Q: The target is a cyclic nucleotide-binding domain-containing protein from Verrucomicrobiota: MSFSTPKLPAVGIVANLSDEDRDTLSSYGTFHLAPVGAVLIEQGQSRGKLFFTLSGLMHARRVDEGNDILLGKIESGEWVGEIDLFDPSSAVCSVVAVEPSQYWEITREDLEDFLNNYNAAGIMLMIGLATTLSQRIRGITAKLAEQADINKFRDMTVDFE

The starting minibinder is: SMTIEERIEALESDFKQLSEFRKMAREALKRNDAGDDARQHFELLEKEYRRLRKIIKKIRKSA

The two are predicted to dock like this:
Amino acid sequence: MSFSTPKLPAVGIVANLSDEDRDTLSSYGTFHLAPVGAVLIEQGQSRGKLFFTLSGLMHARRVDEGNDILLGKIESGEWVGEIDLFDPSSAVCSVVAVEPSQYWEITREDLEDFLNNYNAAGIMLMIGLATTLSQRIRGITAKLAEQADINKFRDMTVDFE
Amino acid sequence: SMTIEERIEALESDFKQLSEFRKMAREALKRNDAGDDARQHFELLEKEYRRLRKIIKKIRKSA
């Protein structure tokens, strides 16, 4: 309902934006209802959108040689597409609603407009994304250290404050 | 609380450390002391590292 206009919560890449800046960012995107079976991302399609899951449940699924494989679940509070935002490629999987869901989306073009118009907020958003990527890189490094028995990598941890 | 510039500097310092980890991983793979899983993880590491570099450059252009 409009009197309960959905809002982007301070989660993930927007966690450190002010309430005002998050509201501004949300106005550059759109809120949607996704019925069961709605396809938010189609495997093989060009990626150019970023999604935030407000409620419901979605599945990330990939079809390889006729085999339909569940790669993961996407729950309330999770971002989709944030990692590939500035390095788009073909979608490696489809994202499909398996429960009635609510999500927010923004196109790359509208996000670039936001970044151009709200420089300080844009910097904070990009810092949030960079922090997420750094955490992912450290996780991959830890896995590599386990597999290659490279003990130096196992103790490498850095907190961003 | 940290200022924006302090956050950027911390990110750049972390990126430098990650660059050293990436270099060490590449040298370890040359010695053939890792299997297919390790090589797949290194490919993912390279991809994510490139993405992070692009974002840090974009942050500095904007600051």

A: Every structure and outcome here is a computed prediction, with no measurement behind it.

Q: Binder Leu52, in helix 2, rests against target Ala130, Leu133, Ser134 and Ile137. How does Leu52→Phe affect the favourability of binding?

A: It is predicted to fall sharply, and no reliable bound arrangement emerges. A rigid ring probably fits this patch of target helix less well than leucine does. The starting design remains the incumbent.

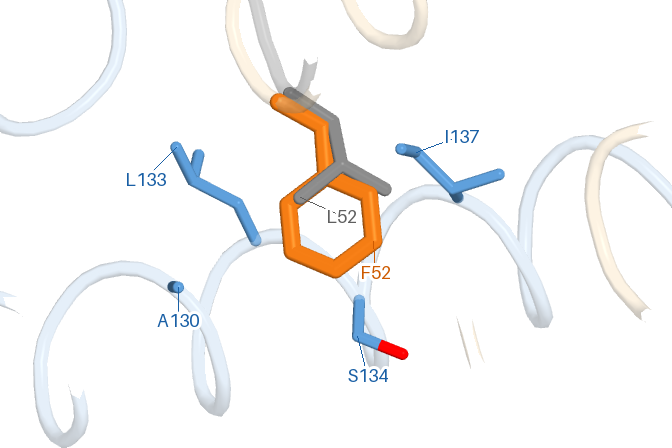
Binder Leu52→Phe, with the old side chain gray, the new one orange, and target Ala130, Leu133, Ser134 and Ile137 blue. Throughout, dashed lines are the polar contacts of just the one model drawn; the description keeps to bonds found in a majority of the models.

Q: Binder loop residue Asp33 has no steady partner, while Ile55 in helix 2 meets target Phe86, Met126, Leu129, Ala130 and Leu133. Will the target be bound less tightly after Asp33→Lys and Ile55→Ala?

A: Yes, far less tightly, by prediction, and the binder cannot be placed with confidence. Alanine probably leaves that hydrophobic patch unfilled, though the charge reversal may contribute. Neither substitution is kept.

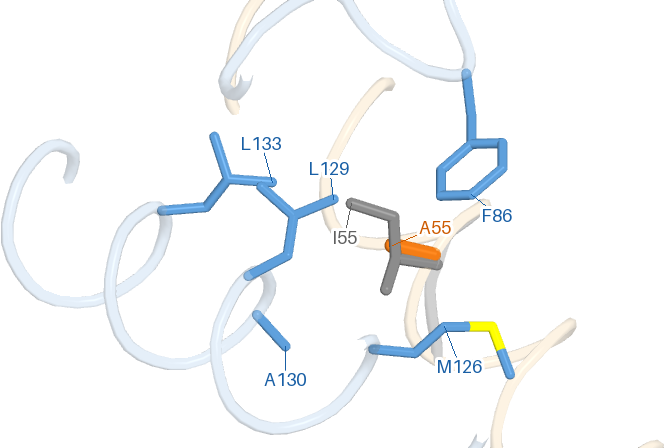
Binder Ile55→Ala, laid onto the earlier design's pose, with target Phe86, Met126, Leu129, Ala130 and Leu133.

Q: Binder Gln40 and Lys47, in helix 2, make no lasting target contact. If the incumbent acquires Gln40→Val and Lys47→Tyr, which way would binding move?

A: Upward, the predictions say, making this variant the incumbent. Val40 reaches target Ile69 and Tyr47 reaches target Val92, both on strands. The pair plausibly helps by covering more nonpolar surface.

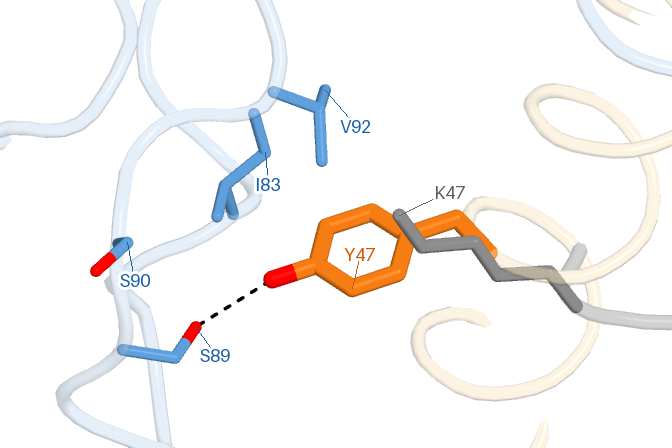
Binder Lys47→Tyr beside target Ile83, Ser89, Ser90 and Val92.

Q: Binder Phe21, in helix 1, touches target Thr141, Ile150 and Phe153. What does Phe21→Asp do to the favourability of binding?

A: It is computed to rise, so Asp21 is carried forward. The aspartate finds no steady partner, and binder Met24 and Ala28 lose target Phe153 and Ile150, respectively. These lost contacts do not explain the gain.

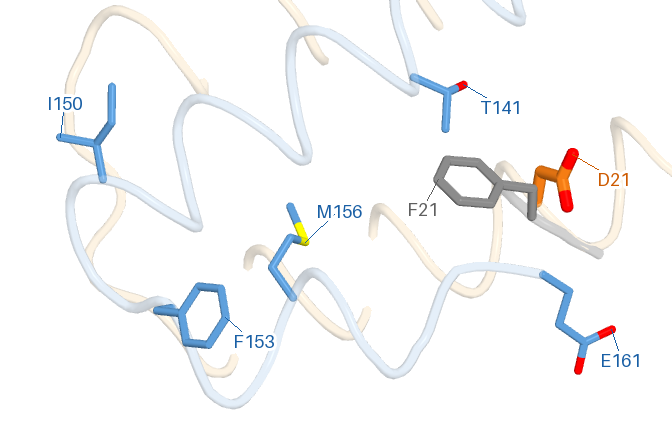
Binder Phe21→Asp with target Thr141, Ile150 and Phe153.

Q: Binder Ser62, at the end of helix 2, lies against target Ile123. Will the target be held less tightly after Ser62→Ala?

A: No, about equally tightly, as modelled, so the incumbent stays. Ala62 still meets Ile123, and its backbone hydrogen-bonds to target Asn119. Neither contact needs a hydroxyl, which may explain the tolerance.

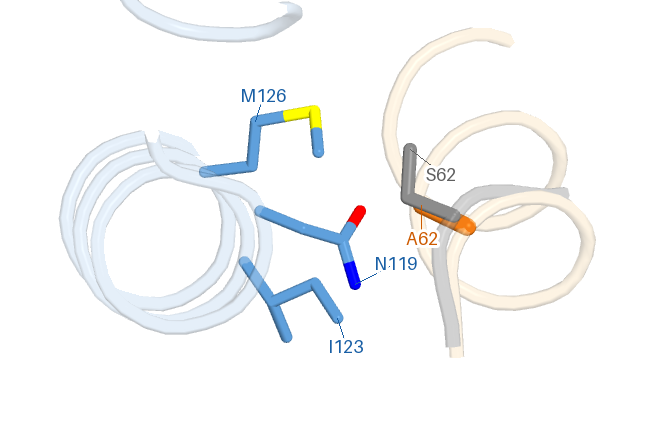
Binder Ser62→Ala near target Asn119, Ile123 and Met126.

Q: In binder helix 1, Ile4 touches target Met124, and Leu18 touches target Ser134, Ile137 and Arg138. In helix 2, Arg51 meets target Ile83, and Lys54 forms a salt bridge with target Asp87. Where would Ile4→Tyr, Leu18→Asn, Arg51→Tyr and Lys54→Val take binding?

A: Far downward, by prediction, so the variant is dropped. The binder shifts, with Tyr4 on target Ile123 and Met124, Tyr51 on target Leu129 and Leu133, and Val54 on target Phe86. Asn18 has no stable contact. Losing both leucine's hydrophobic fit and a salt bridge may be the cost, but no substitution can be singled out.

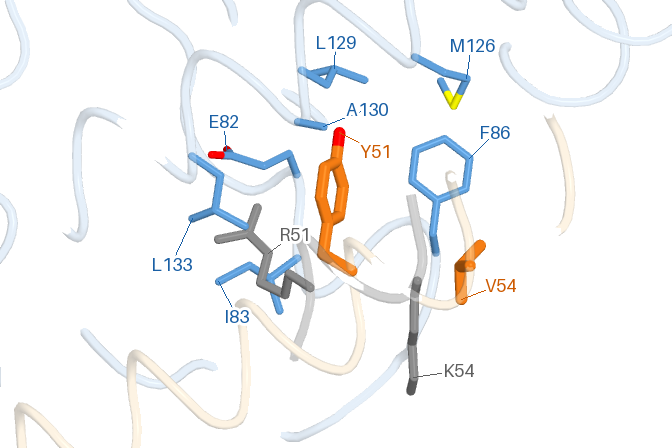
Binder Arg51→Tyr and Lys54→Val with target Ile83, Phe86, Leu129 and Leu133.

Q: Binder loop residue Asn32 grazes target Lys152 and Asp155, and Tyr49 in helix 2 grazes target Ile137. How does the favourability of binding respond to Asn32→Ile and Tyr49→Lys?

A: It is predicted to drop, and the incumbent stands. Ile32 lies against target Asn151 and Lys152, and Lys49 against target Ile137. Contact increases, but the chemistry may be mismatched, with a nonpolar side chain beside polar ones and a charge beside a hydrophobic one.

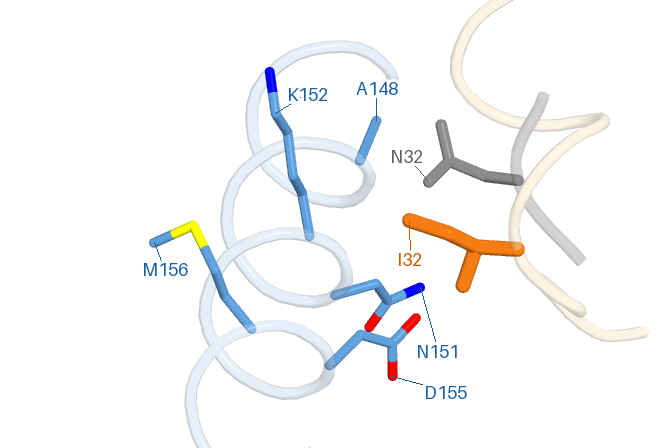
Binder Asn32→Ile near target Asn151, Lys152 and Asp155.

Q: Binder Glu20 and Asp21, in helix 1, lack steady partners. Val40 touches target Asp64 and Ile69, and Tyr47 touches target Ile83 and Val92. Will binding be looser after Glu20→Lys, Asp21→Phe, Val40→Gln and Tyr47→Lys?

A: Yes, much looser in the prediction, so none is kept. Lys20 skims target Met156, Phe21 meets target Thr141, Phe153 and Met156, and Gln40 and Lys47 disengage. This is the starting design plus Lys20, so the loss probably reflects undoing the earlier gains.

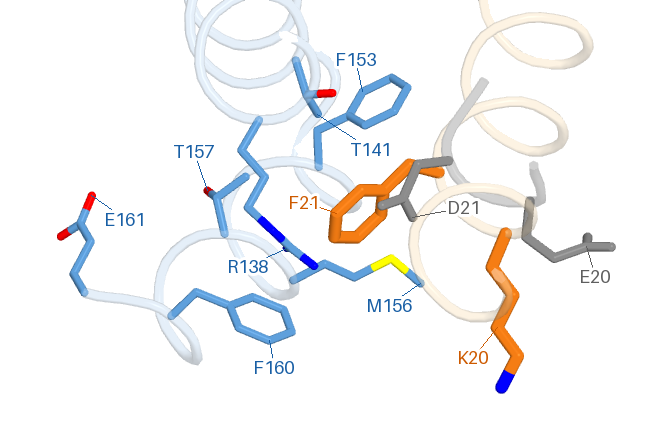
Binder Asp21→Phe and Glu20→Lys with target Thr141, Phe153 and Met156.

Q: Binder Leu52 still sits against target Ala130, Leu133, Ser134 and Ile137. If the incumbent acquires Leu52→Tyr, which way would binding go?

A: Downward, as computed, so leucine stays. Tyrosine touches the same residues, suggesting that shape matters here. Both aromatic replacements fare worse than leucine, though the contacts do not explain why tyrosine costs less than phenylalanine.

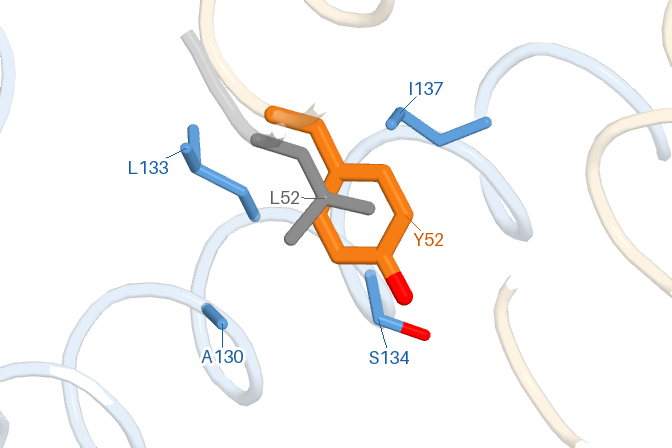
Binder Leu52→Tyr against target Ala130, Leu133, Ser134 and Ile137.

Q: Binder Tyr47 contacts target Ile83 and Val92. How is the favourability of binding affected by Tyr47→Lys alone?

A: It is essentially unaffected in the prediction, and the incumbent keeps tyrosine. Lys47 has no steady partner, so the ring seems dispensable. That hints that binder Val40 mattered more in their joint gain, yet Val40 also loses target Asp64 and Ile69 here without evident cost.

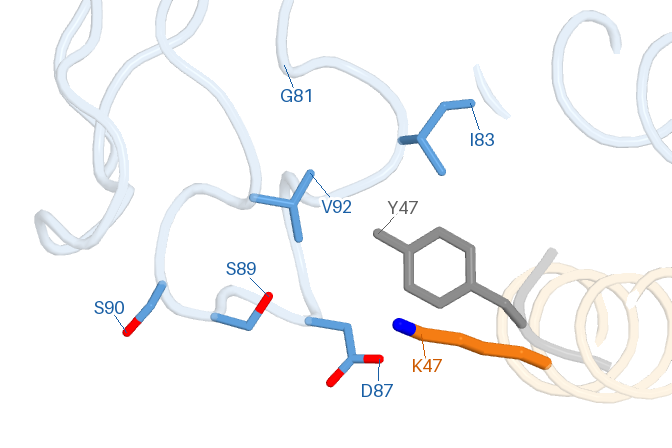
Binder Tyr47→Lys near target Ile83, Asp87 and Val92.

Q: In binder helix 1, Arg7 touches target Met124 and Ile127, while Met24 has no regular partner. In helix 2, Val40 meets target Asp64 and Ile69, and Leu45 meets target Ile137 and Ile140. Will the target be bound less tightly after Arg7→Ala, Met24→Lys, Val40→Glu and Leu45→Ala?

A: Yes, weaker binding is expected, and the variant is set aside. Ala7 retains only target Ile127, Ala45 retains only target Ile140, and Lys24 reaches target Ala145. Glu40 keeps target Ile69 and pairs with target Arg62, but sits near the target's negative Asp64. Repulsion and reduced hydrophobic contact may together outweigh the new salt bridge.

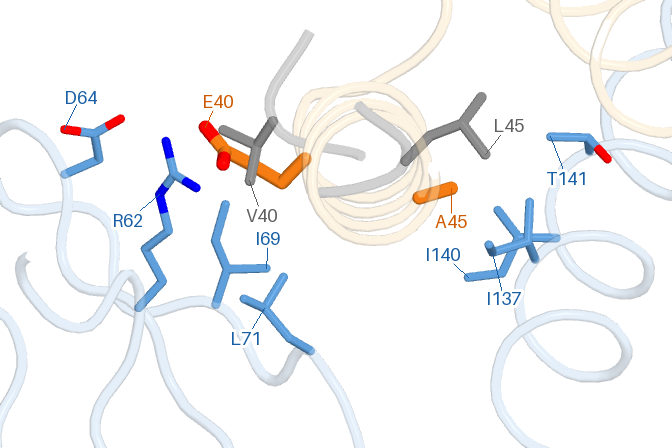
Binder Val40→Glu and Leu45→Ala with target Arg62, Asp64, Ile69, Ile137 and Ile140.

Q: Binder Gln17, in helix 1, has no persistent contact, and Leu44 in helix 2 touches target Ile140. Which way would Gln17→Arg and Leu44→Met move binding?

A: Probably nowhere, since the prediction stays about flat, and the incumbent is unchanged. Arg17 finds no steady partner, and Met44 moves to target Leu71 as the binder shifts. One hydrophobic contact may simply replace another.

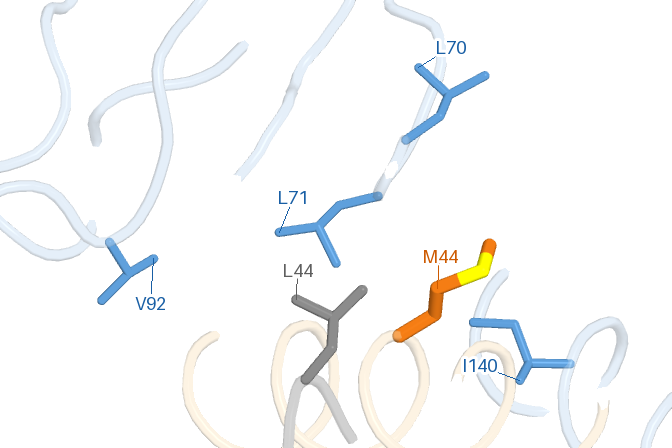
Binder Leu44→Met with target Leu70, Leu71, Val92 and Ile140.

Q: Binder Asp21 has no steady partner. Along helix 2, His41 touches target Lys143, Arg51 target Ile83, and Ile55 target Phe86. How do Asp21→Leu, His41→Arg, Arg51→Leu and Ile55→Leu affect the favourability of binding?

A: It is predicted to go up, and this variant becomes the incumbent. Leu21 meets target Thr141. Arg41 hydrogen-bonds to the backbone of target Leu70 and lies along target Leu71 and Lys143, despite the lysine's like charge. Leu51 only brushes target Ile83 and Leu133, while Leu55 settles against target Met126, Leu129 and Ala130. The hydrogen bond and better hydrophobic fit could both help, but the credit belongs to the set.

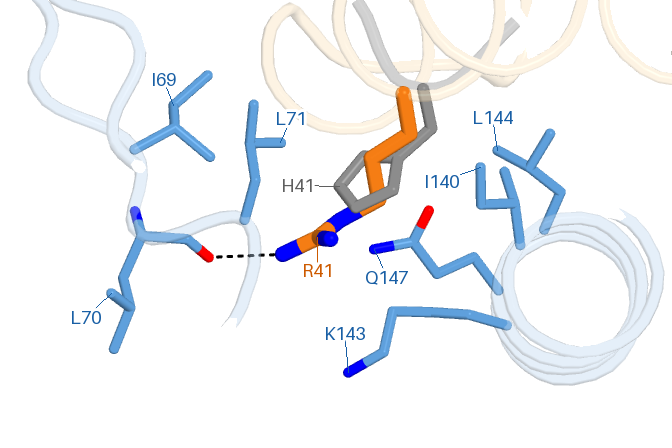
Binder His41→Arg beside target Leu70, Leu71 and Lys143.

Q: Binder Arg41 and Leu51 sit as just described. On the same helix, Tyr47 touches target Val92, and Glu48 touches target Leu133, Arg136 and Ile137. Will the hold weaken after Arg41→His, Tyr47→Lys, Glu48→Asp and Leu51→Arg?

A: Yes, greatly, as modelled, so the incumbent stays. His41 loses the backbone hydrogen bond and only skims target Ile140 and Leu144, while Lys47 grazes target Ser89 and Val92. Asp48 forms a salt bridge with target Arg136. Arg51 bridges to target Asp84 and Asp87, but also approaches the positive Arg136. The added salt bridges apparently cannot offset that repulsion and the reduced contact with the strands, though the individual effects are unresolved.

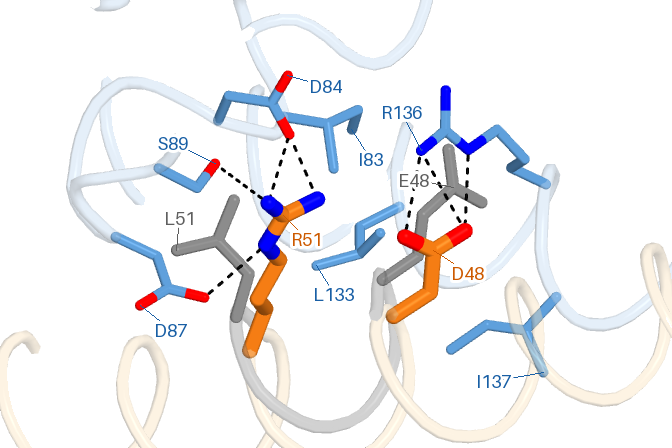
Binder Leu51→Arg and Glu48→Asp with target Asp84, Asp87, Leu133 and Arg136.

Q: In binder helix 2, Asp37 touches target Ile69, and Lys58 touches target Phe86 and Met126. If the incumbent acquires Asp37→Glu and Lys58→Arg, where would binding go?

A: It is expected to stay about level, and neither is adopted. Glu37 keeps Ile69 and hydrogen-bonds to target Gln147. Arg58 keeps Met126 but trades Phe86 for a salt bridge with target Glu112. Both substitutions preserve charge, and the new polar contacts may gain little over contact with water.

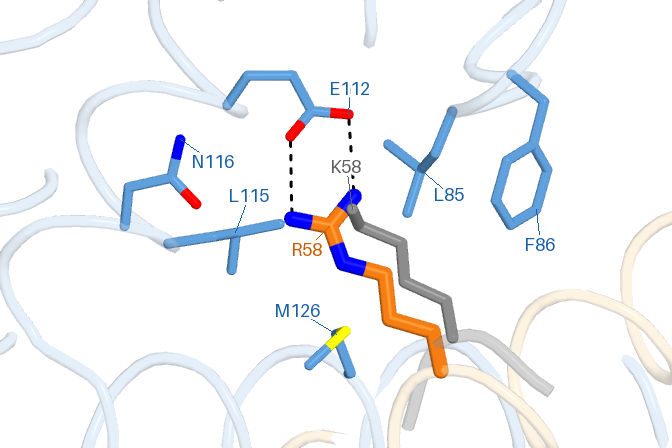
Binder Lys58→Arg near target Phe86, Glu112 and Met126.

Q: Ala63, at the binder's C-terminus, lightly brushes target Ile123. What does Ala63→Val do to the favourability of binding?

A: It is computed to be about the same, so alanine stays. Valine also just brushes Ile123, probably too peripherally for the extra bulk to matter.

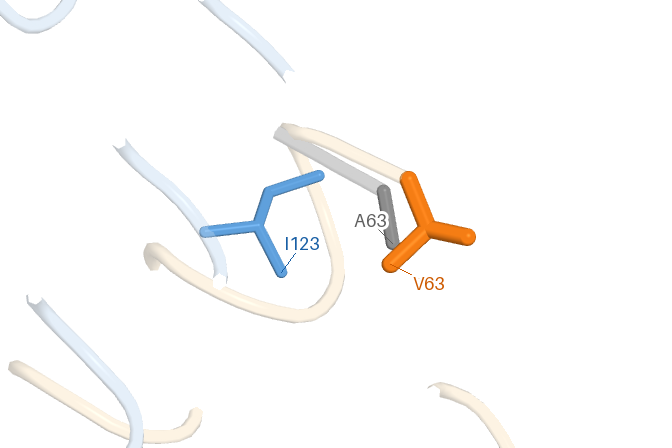
Binder Ala63→Val beside target Ile123.

Q: Which design comes out best overall?

A: The one carrying Phe21→Leu, Gln40→Val, His41→Arg, Lys47→Tyr, Arg51→Leu and Ile55→Leu. It is predicted to bind far better than the start, with a confidently modelled interface. Its sequence is: SMTIEERIEALESDFKQLSELRKMAREALKRNDAGDDARVRFELLEYEYRLLRKLIKKIRKSA

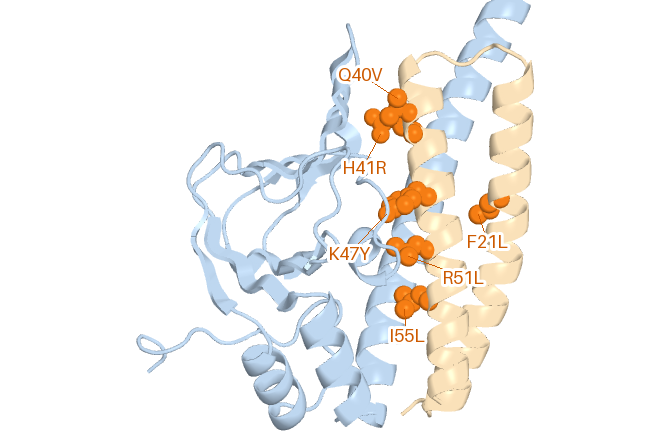
The final complex, with the target pale blue, the binder pale orange, and side chains that differ from the start as orange spheres.

Q: What does this target want from a binder?

A: The predictions favor aliphatic side chains along the target helix from Met126 to Thr141, supplied by binder Leu18, Leu45, Leu52, Leu55 and Ile59. The case for Leu52 is clearest, since 18, 45 and 55 change only alongside other positions and 59 is never varied. Toward the target's strands, the favored design offers a small nonpolar Val40 to target Ile69 and Leu71, and a long hydrogen-bond donor, Arg41, to the backbone of target Leu70. Salt bridges flank this core, joining binder Asp14 to target Arg138, binder Glu43 to target Arg62, and binder Arg50 and Lys54 to target Asp87.

The predictions disfavor aromatic rings at binder position 52 and phenylalanine at 21. Less certainly, they disfavor alanine at 45 or 55, asparagine at 18, and glutamate at 40 beside target Asp64. Binder positions 47, 62 and 63 tolerate the single substitutions tried. Extra contacts or salt bridges alone do not reliably improve predicted binding, and shape and neighbouring charges appear to matter too.